The surface covered by the binder was formed by two helices of the target and the loop following each, a patch of hydrophobic side chains interspersed with polar ones. The target was an IS110 family transposase from an unclassified Rickettsia, possibly just one domain of it, and the binder was a 79-residue minibinder.

Target sequence: MVTTYIGVDVSKKTLNIYLPATNKAFEVTNDQHGFTIMLSTINKYYPALSELVVVFEPTGGYEHNLREFLKINKLPFATVHPNKMRSYAKARGWLAKTDNIDSKLLHDYATCFIKKKGTIISI

Starting binder sequence: HSEEGLSEEERRKRIRAYAANIEMLARLIRNLTKELREAIKKAKSKEDKKRARNLARMIITFSTMIRNSARMIRRLLAQ

This is the structural model for those sequences.
């Protein structure tokens, strides 16, 4: 039944992670130390890590270390095309005029489109 | 609010998920342990020793998560 999509907003130095269970986000460094904290924090609310899918958009290479970490450790993930995220934000009335795509929007998009529609969004 | 209730099938599915967590976390620990061994061999500077300490802390974090997954399996088996 239930795959949980964890939206991650990737920046050069940090990741911002949205936790649907708390409706809050938290921030970690964009490196191996930060990835450890990310998993530990998520695991407090989502005991079955293999039933999660980490979702992010390409950010000019800043996502490379996260993607490799997830791949090597067999954690499920999906990438979303930036143009589709921007179109989705606009269609939903999300602050597309003034704000960047954030981790909650990534979660919302993935929940609506990846599982229910069978759509896999690639770079 | 999501629906609650555990069938025997759902309970078995959760046990398998927690066992998968343990396998995944053991892989993380194995990779970090290899890095830690290399860092200890090269630990001459303050920075080398700091790196080794950080690797040990990450290993401890993942070990705690393994224990938590094992505790959840025991709870599900007791039901």
């Amino acid at each position: 039944m239930v795959t949980t999509y964890i939206g991650v907003d990737v920046s050069k130095k940090t990741l911002n992670i949205y936790l649907p269970a708390t409706n809050k986000a938290f921030e970690v460094t964009n490196d191996q130390h930060g990835f450890t904290i990310m998993l530990s924090t998520i695991n407090k609310y989502y005991p079955a890590l293999s039933e999660l899918v980490v979702v992010f958009e390409p950010t000019g290479g800043y996502e490379h270390n996260l993607r490799e970490f997830l791949k090597i450790n067999k954690l499920p993930f999906a990438t979303v095309h930036p143009n589709k995220m921007r179109s989705y934000a606009k269609a939903r009335g999300w602050l597309a005029k003034t704000d960047n795509i954030d981790s909650k929007l990534l979660h919302d998009y993935a929940t609506c489109f990846i599982k229910k529609k069978g759509t896999i969004i690639s770079i | 609010h999501s629906e609650e209730g555990l069938s025997e099938e759902e309970r078995r599915k959760r046990i398998r998920a927690y066992a998968a967590n343990i396998e995944m976390l053991a892989r993380l620990i194995r990779n970090l342990t290899k890095e830690l061994r290399e860092a200890i061999k090269k630990a001459k500077s303050k920075e080398d020793k700091k790196r080794a300490r950080n690797l040990a802390r990450m290993i401890i974090t993942f070990s705690t998560m393994i224990r938590n997954s094992a505790r959840m399996i025991r709870r599900l088996l007791a039901q």

The binder's first helix lay along the target's Pro47–Ser50 loop and the region from Phe69 to Leu75, while its second faced the target helix running through Gln32 to Asn43. All structures and effects described here came from computation, and none was measured in an experiment. Each variant was built from and compared with the parent sequence, meaning the best design up to that point.

The model's output for Glu35→Gln/Met65→Leu was impaired binding. Binder Glu35 had only grazed target Gln32, whereas Met65 had rested against target Ser40 and Asn43. The variant could not be placed reliably on the target, and neither substitution could be blamed individually.

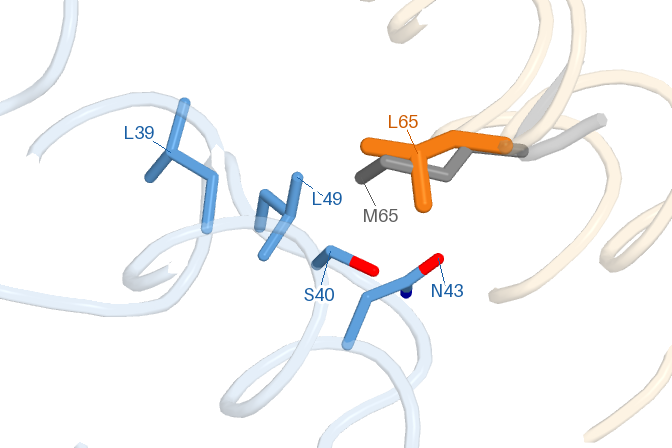
Met65→Leu near target Leu39, Ser40, Asn43 and Leu49, with the old side chain gray, the new one orange and target residues blue. Each close-up shows one of several predicted models, with close polar atoms joined by dashes; the discussion ignores those that don't recur across predictions.

In the computational screen, Arg27→Lys/Lys50→Gln was predicted to weaken binding. Binder Arg27 had leaned on target Lys74 despite their shared positive charge, and binder Lys50 had no consistent partner. Lysine at 27 preserved the like-charge pairing, but without a dependable model of the complex the cause of the decline stayed unclear.

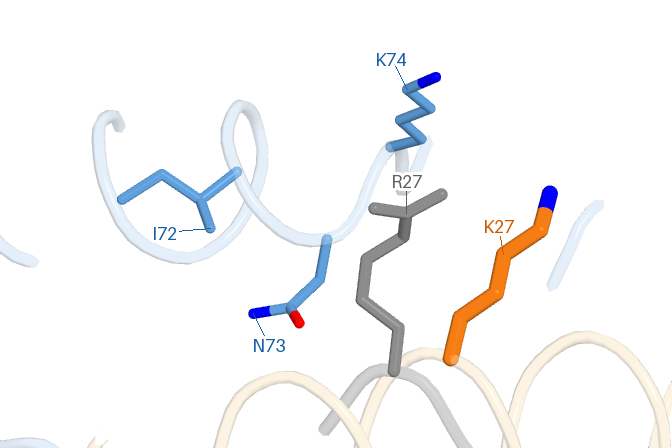
Arg27→Lys beside target Ile72, Asn73 and Lys74.

Tyr18→His/Leu32→Asp pushed predicted binding downward, leaving no trustworthy binding mode. Binder Tyr18 had lain against target Pro47, a common pairing of aromatic and proline rings, and binder Leu32 had brushed target Gln32. Either the smaller, more polar ring or the new charge could have been responsible.

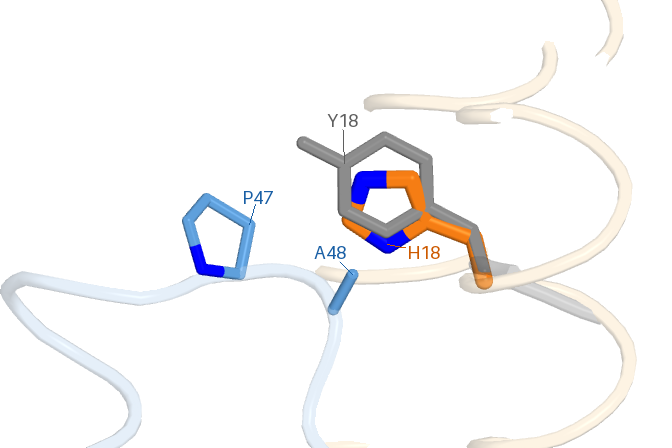
Tyr18→His, overlaid on the earlier design's pose, near target Pro47 and Ala48.

Computed affinity after Tyr18→Trp stood below that of the parent sequence. The variant's position on the target became uncertain, suggesting that a larger aromatic ring could not simply take over tyrosine's contact with target Pro47.

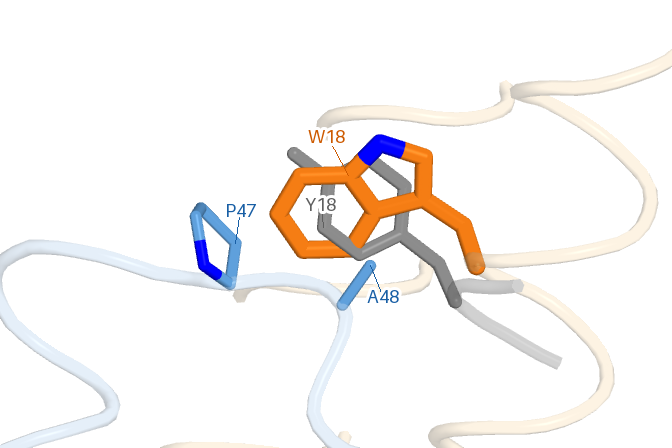
Tyr18→Trp near target Pro47 and Ala48.

Against the target, the Leu28→Ile variant performed far better in the model than the parent sequence, and replaced it. Leucine in the binder's first helix had touched target Phe69 and Asn73; isoleucine touched Asn73 and Leu75. The two side chains are isomers, so the gain probably reflected shape, with branching nearer the backbone suiting this largely hydrophobic spot.

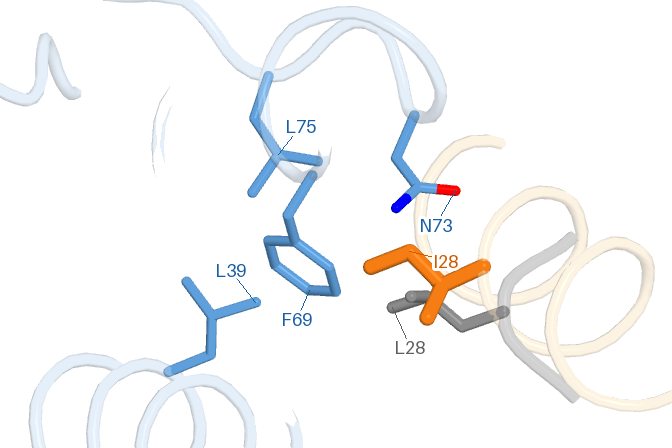
Leu28→Ile among target Leu39, Phe69, Asn73 and Leu75.

The Arg51→His/Met65→Asn variant was expected to bind far less tightly than the parent sequence, and no convincing complex emerged. Binder Arg51 had hydrogen-bonded to target Gln32, and Met65 had spanned target Ser40 and Asn43. Both replacements were shorter and may have fallen short of those partners, though their effects were not separated.

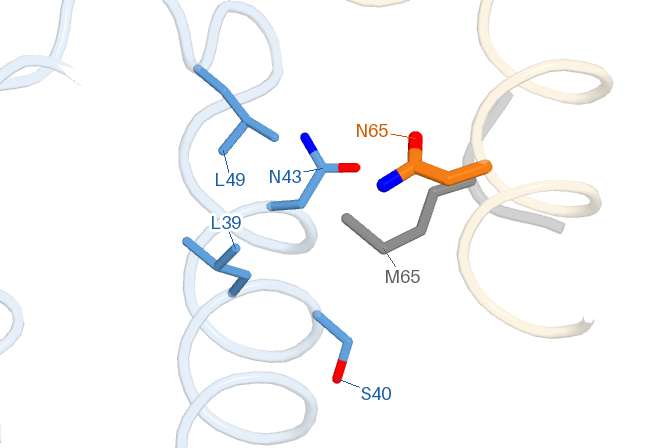
Met65→Asn, overlaid on the earlier design's pose, near target Leu39, Ser40, Asn43 and Leu49.

For Ala20→Asp, the model returned impaired binding. Both residues only skimmed target Ser50, so the contacts did not explain the loss. One possibility was the cost of bringing a carboxylate to the interface without a compensating partner.

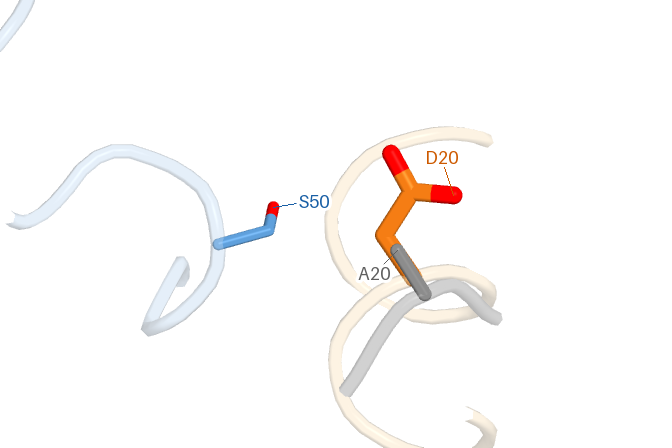
Ala20→Asp beside target Ser50.

The screen predicted that Ala26→Ser would strengthen binding, and the substitution was carried forward. Neither side chain at this first-helix position kept in contact with the target, so any benefit was presumably indirect.

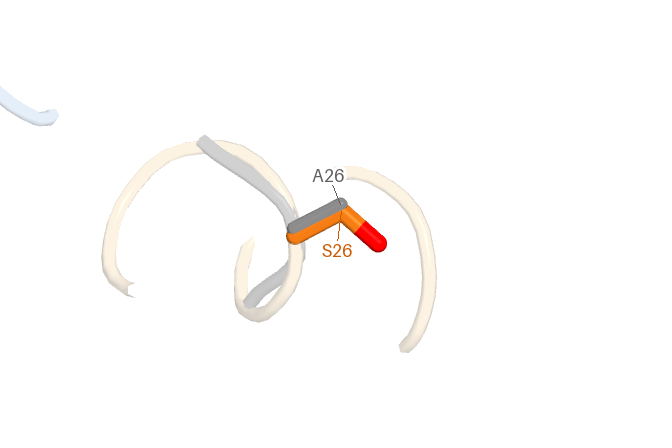
Ala26→Ser, with no target residue close enough to be drawn.

Glu35→Thr moved modelled binding down. In the parent sequence, binder Glu35 now formed a hydrogen bond with target Gln32, which threonine, probably too short, did not maintain. Binder Asn31 also lost its hydrogen bond to the backbone of target Ile72. New contacts from binder Lys13 to target Met1 and binder Met58 to target His33 apparently did not compensate.

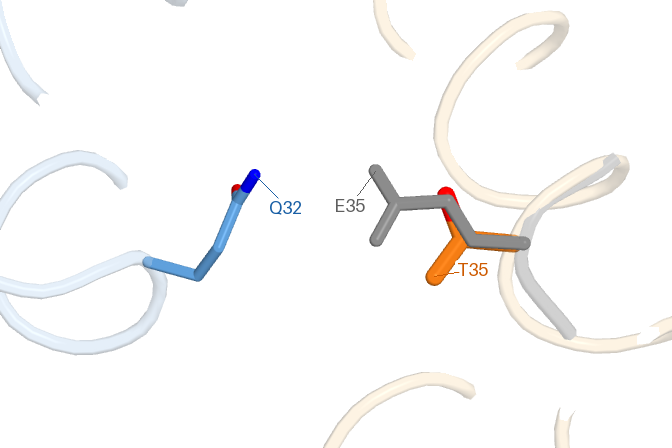
Glu35→Thr near target Gln32.

Predicted affinity after Met24→Ile/Glu35→Gln rose above that of the parent sequence, and both substitutions were kept. Ile24 retained methionine's contacts with target Leu49, Ser50 and Leu75, while Gln35 preserved the hydrogen bond to target Gln32 without a charge. Binder Leu25, Ile28 and Met58 gained contacts with target Leu49, Phe69 and His33, respectively, although binder Asn31 lost its bond to the Ile72 backbone. Closer packing may have helped, but the credit belonged to the pair.

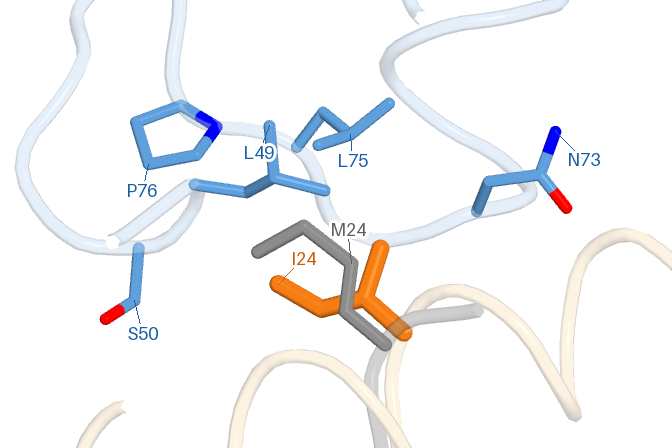
Met24→Ile among target Leu49, Ser50, Asn73, Leu75 and Pro76.

In the model, the Ile24→Leu variant performed about on par with the parent sequence, which was retained. Leucine still met target Leu49 and Leu75 but not Ser50, and binder Leu25 and Ile28 lost touch with target Leu49 and Phe69. Those lost contacts seemed dispensable here, with either branched aliphatic residue serving between the target's leucines.

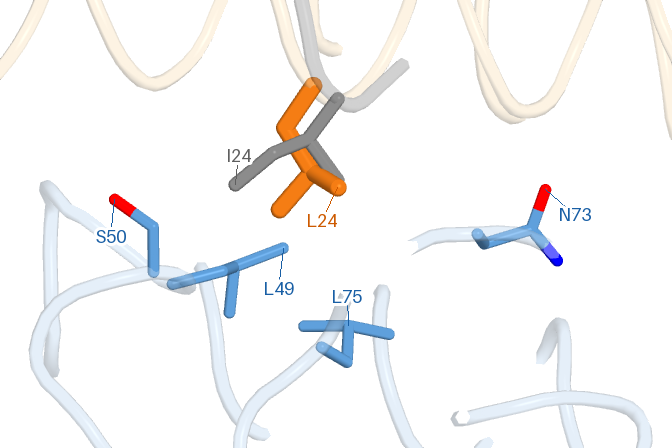
Ile24→Leu among target Leu49, Ser50, Asn73 and Leu75.

The Tyr18→Phe/Thr61→Asn variant was projected to bind much more weakly than the parent sequence. It removed the hydroxyl from the binder ring beside target Pro47 and replaced the compact threonine against target Thr36 with a more polar amide. No reliable arrangement was found, and either change could have caused the drop.

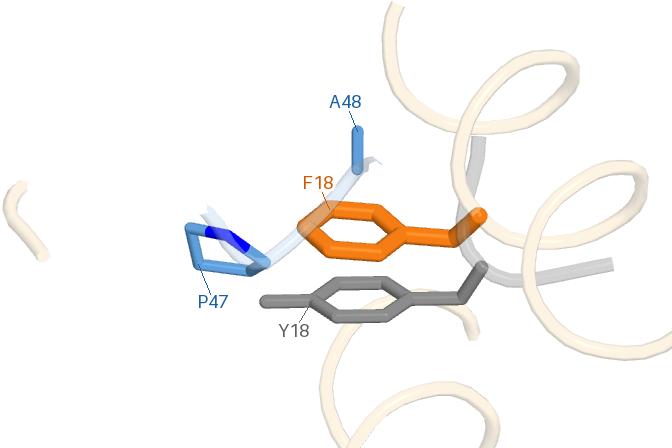
Tyr18→Phe near target Pro47 and Ala48.

The calculation for Met65→His showed severely impaired binding, with no well-defined placement on the target. Here the binder's methionine was changed alone. Its flexible, unbranched chain had probably adapted to target Ser40 and Asn43 in a way that a rigid, polar ring could not.

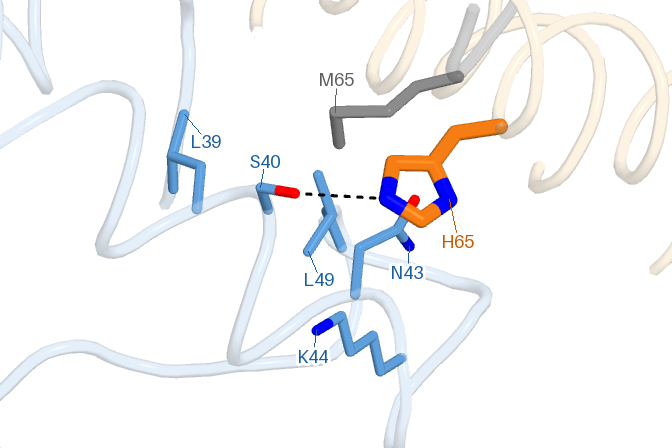
Met65→His near target Leu39, Ser40, Asn43, Lys44 and Leu49.

Ile28→Leu/Gln35→His was predicted to weaken binding greatly. Leu28 kept the contacts with target Phe69 and Asn73 and added Leu39, while His35 gave up the hydrogen bond and merely grazed target Gln32. The decline agreed with the earlier preference for isoleucine at 28, although the lost bond could also have contributed. Touching more target residues did not guarantee a better design.

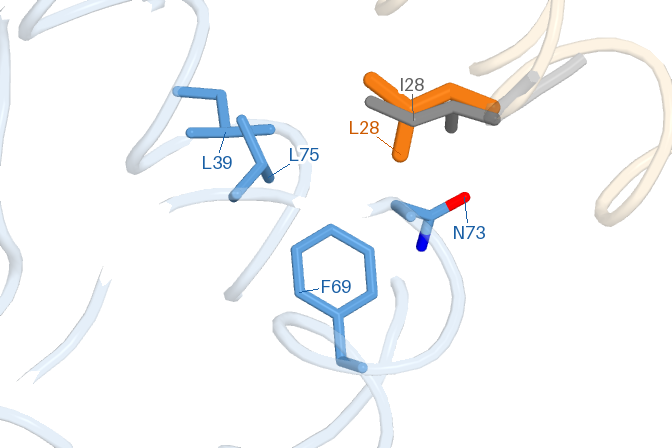
Ile28→Leu among target Leu39, Phe69, Asn73 and Leu75.

Thr61→Phe drove predicted binding sharply downward, and the binder could no longer be positioned with confidence. Its threonine had sat against target Thr36, where two helices met, and a phenyl ring may have been too bulky for that junction.

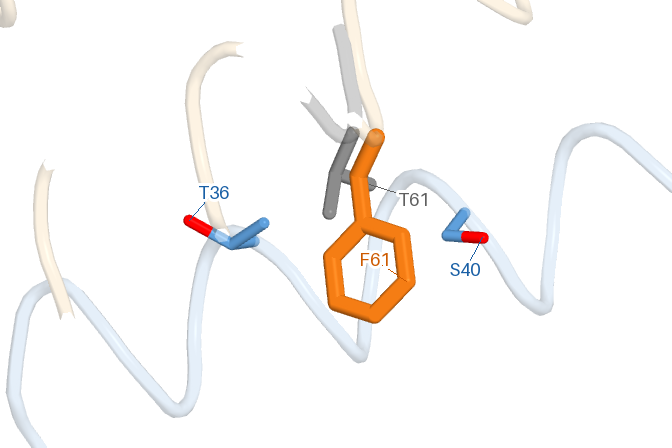
Thr61→Phe beside target Thr36 and Ser40.

Modelled affinity after Phe62→Trp fell far below that of the parent sequence. Tryptophan kept phenylalanine's contacts with target Thr36 and Leu39, added a hydrogen bond to Thr36 and reached Phe69. However, binder Ile28 lost its own contact with Phe69. The larger ring may have crowded the center of the interface at a cost the new bond could not repay.

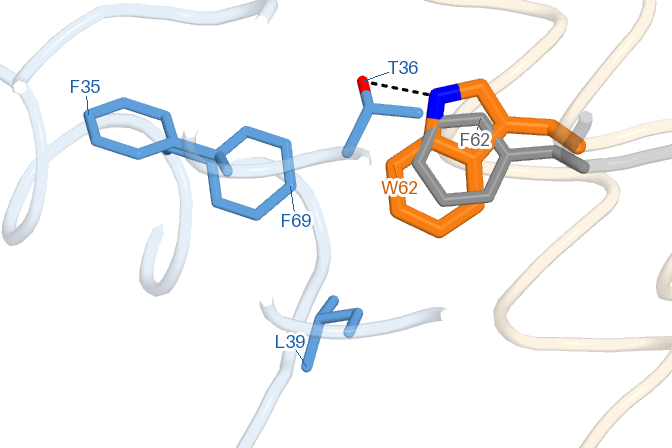
Phe62→Trp among target Phe35, Thr36, Leu39 and Phe69.

The Asn21→Tyr variant fared far worse in the model than the parent sequence and yielded no credible complex. Binder Asn21 had hydrogen-bonded to the backbone of target Pro47 and Leu49 while nestling against Leu49. A small amide can both donate and accept hydrogen bonds along an exposed loop, a geometry that tyrosine was unlikely to reproduce.

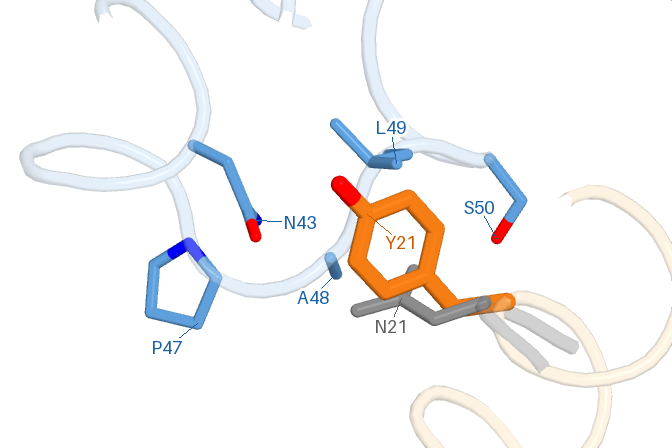
Asn21→Tyr, overlaid on the earlier design's pose, near target Asn43, Pro47, Ala48, Leu49 and Ser50.

The Gln35→Asn/Met65→Leu variant was expected to bind much less tightly than the parent sequence. Asn35 still hydrogen-bonded to target Gln32, and Leu65 still met target Ser40 and Asn43. Elsewhere, binder Leu25, Ile28 and Thr61 lost their contacts with target Leu49, Phe69 and Thr36, respectively. The shorter side chains may have kept their partners by shifting the binder, though neither was tested alone.

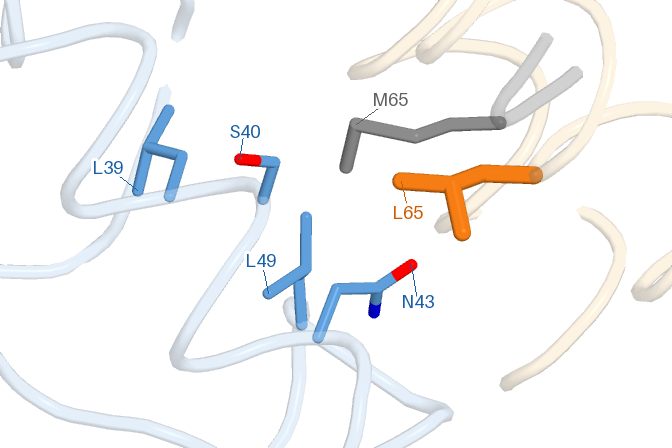
Met65→Leu near target Leu39, Ser40, Asn43 and Leu49.

The best design overall therefore carried Met24→Ile/Ala26→Ser/Leu28→Ile/Glu35→Gln. It was predicted to bind far better than the starting binder, and its interface was modelled with confidence.

Final binder sequence: HSEEGLSEEERRKRIRAYAANIEILSRIIRNLTKQLREAIKKAKSKEDKKRARNLARMIITFSTMIRNSARMIRRLLAQ

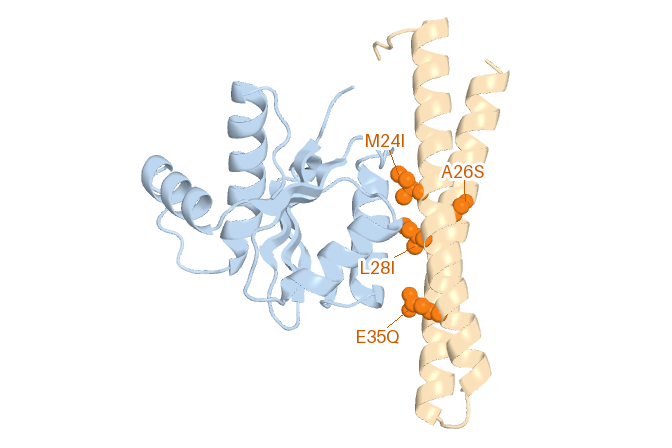
The whole final complex, with the target pale blue, the binder pale orange and side chains that differ from the start shown as orange spheres.

On the binder's first helix, the predictions favored aliphatic residues over the target's Leu49, Phe69 and Leu75: isoleucine at 28, whose introduction gave the largest gain, and isoleucine or leucine at 24. The target's loop was best served by keeping Tyr18 against Pro47 and Asn21 bonded to the backbone. At binder position 35, the favored side chain was long and polar enough to hydrogen-bond with target Gln32, glutamine in the best design. Binder Arg27 and Asn31 also bonded to target Asn73 in the final model, while Ser26 helped without direct contact.

On the second helix, the predictions favored keeping Met58 against target Gln32, His33 and Thr36, compact Thr61 against Thr36, Phe62 over Thr36 and Leu39, and flexible Met65 across Ser40 and Asn43. They argued against larger rings at binder positions 18, 21, 61 and 62, aspartate at 20, threonine at 35 and histidine at 65. Throughout, this surface appeared to reward side chains of matching shape and reach over added bulk.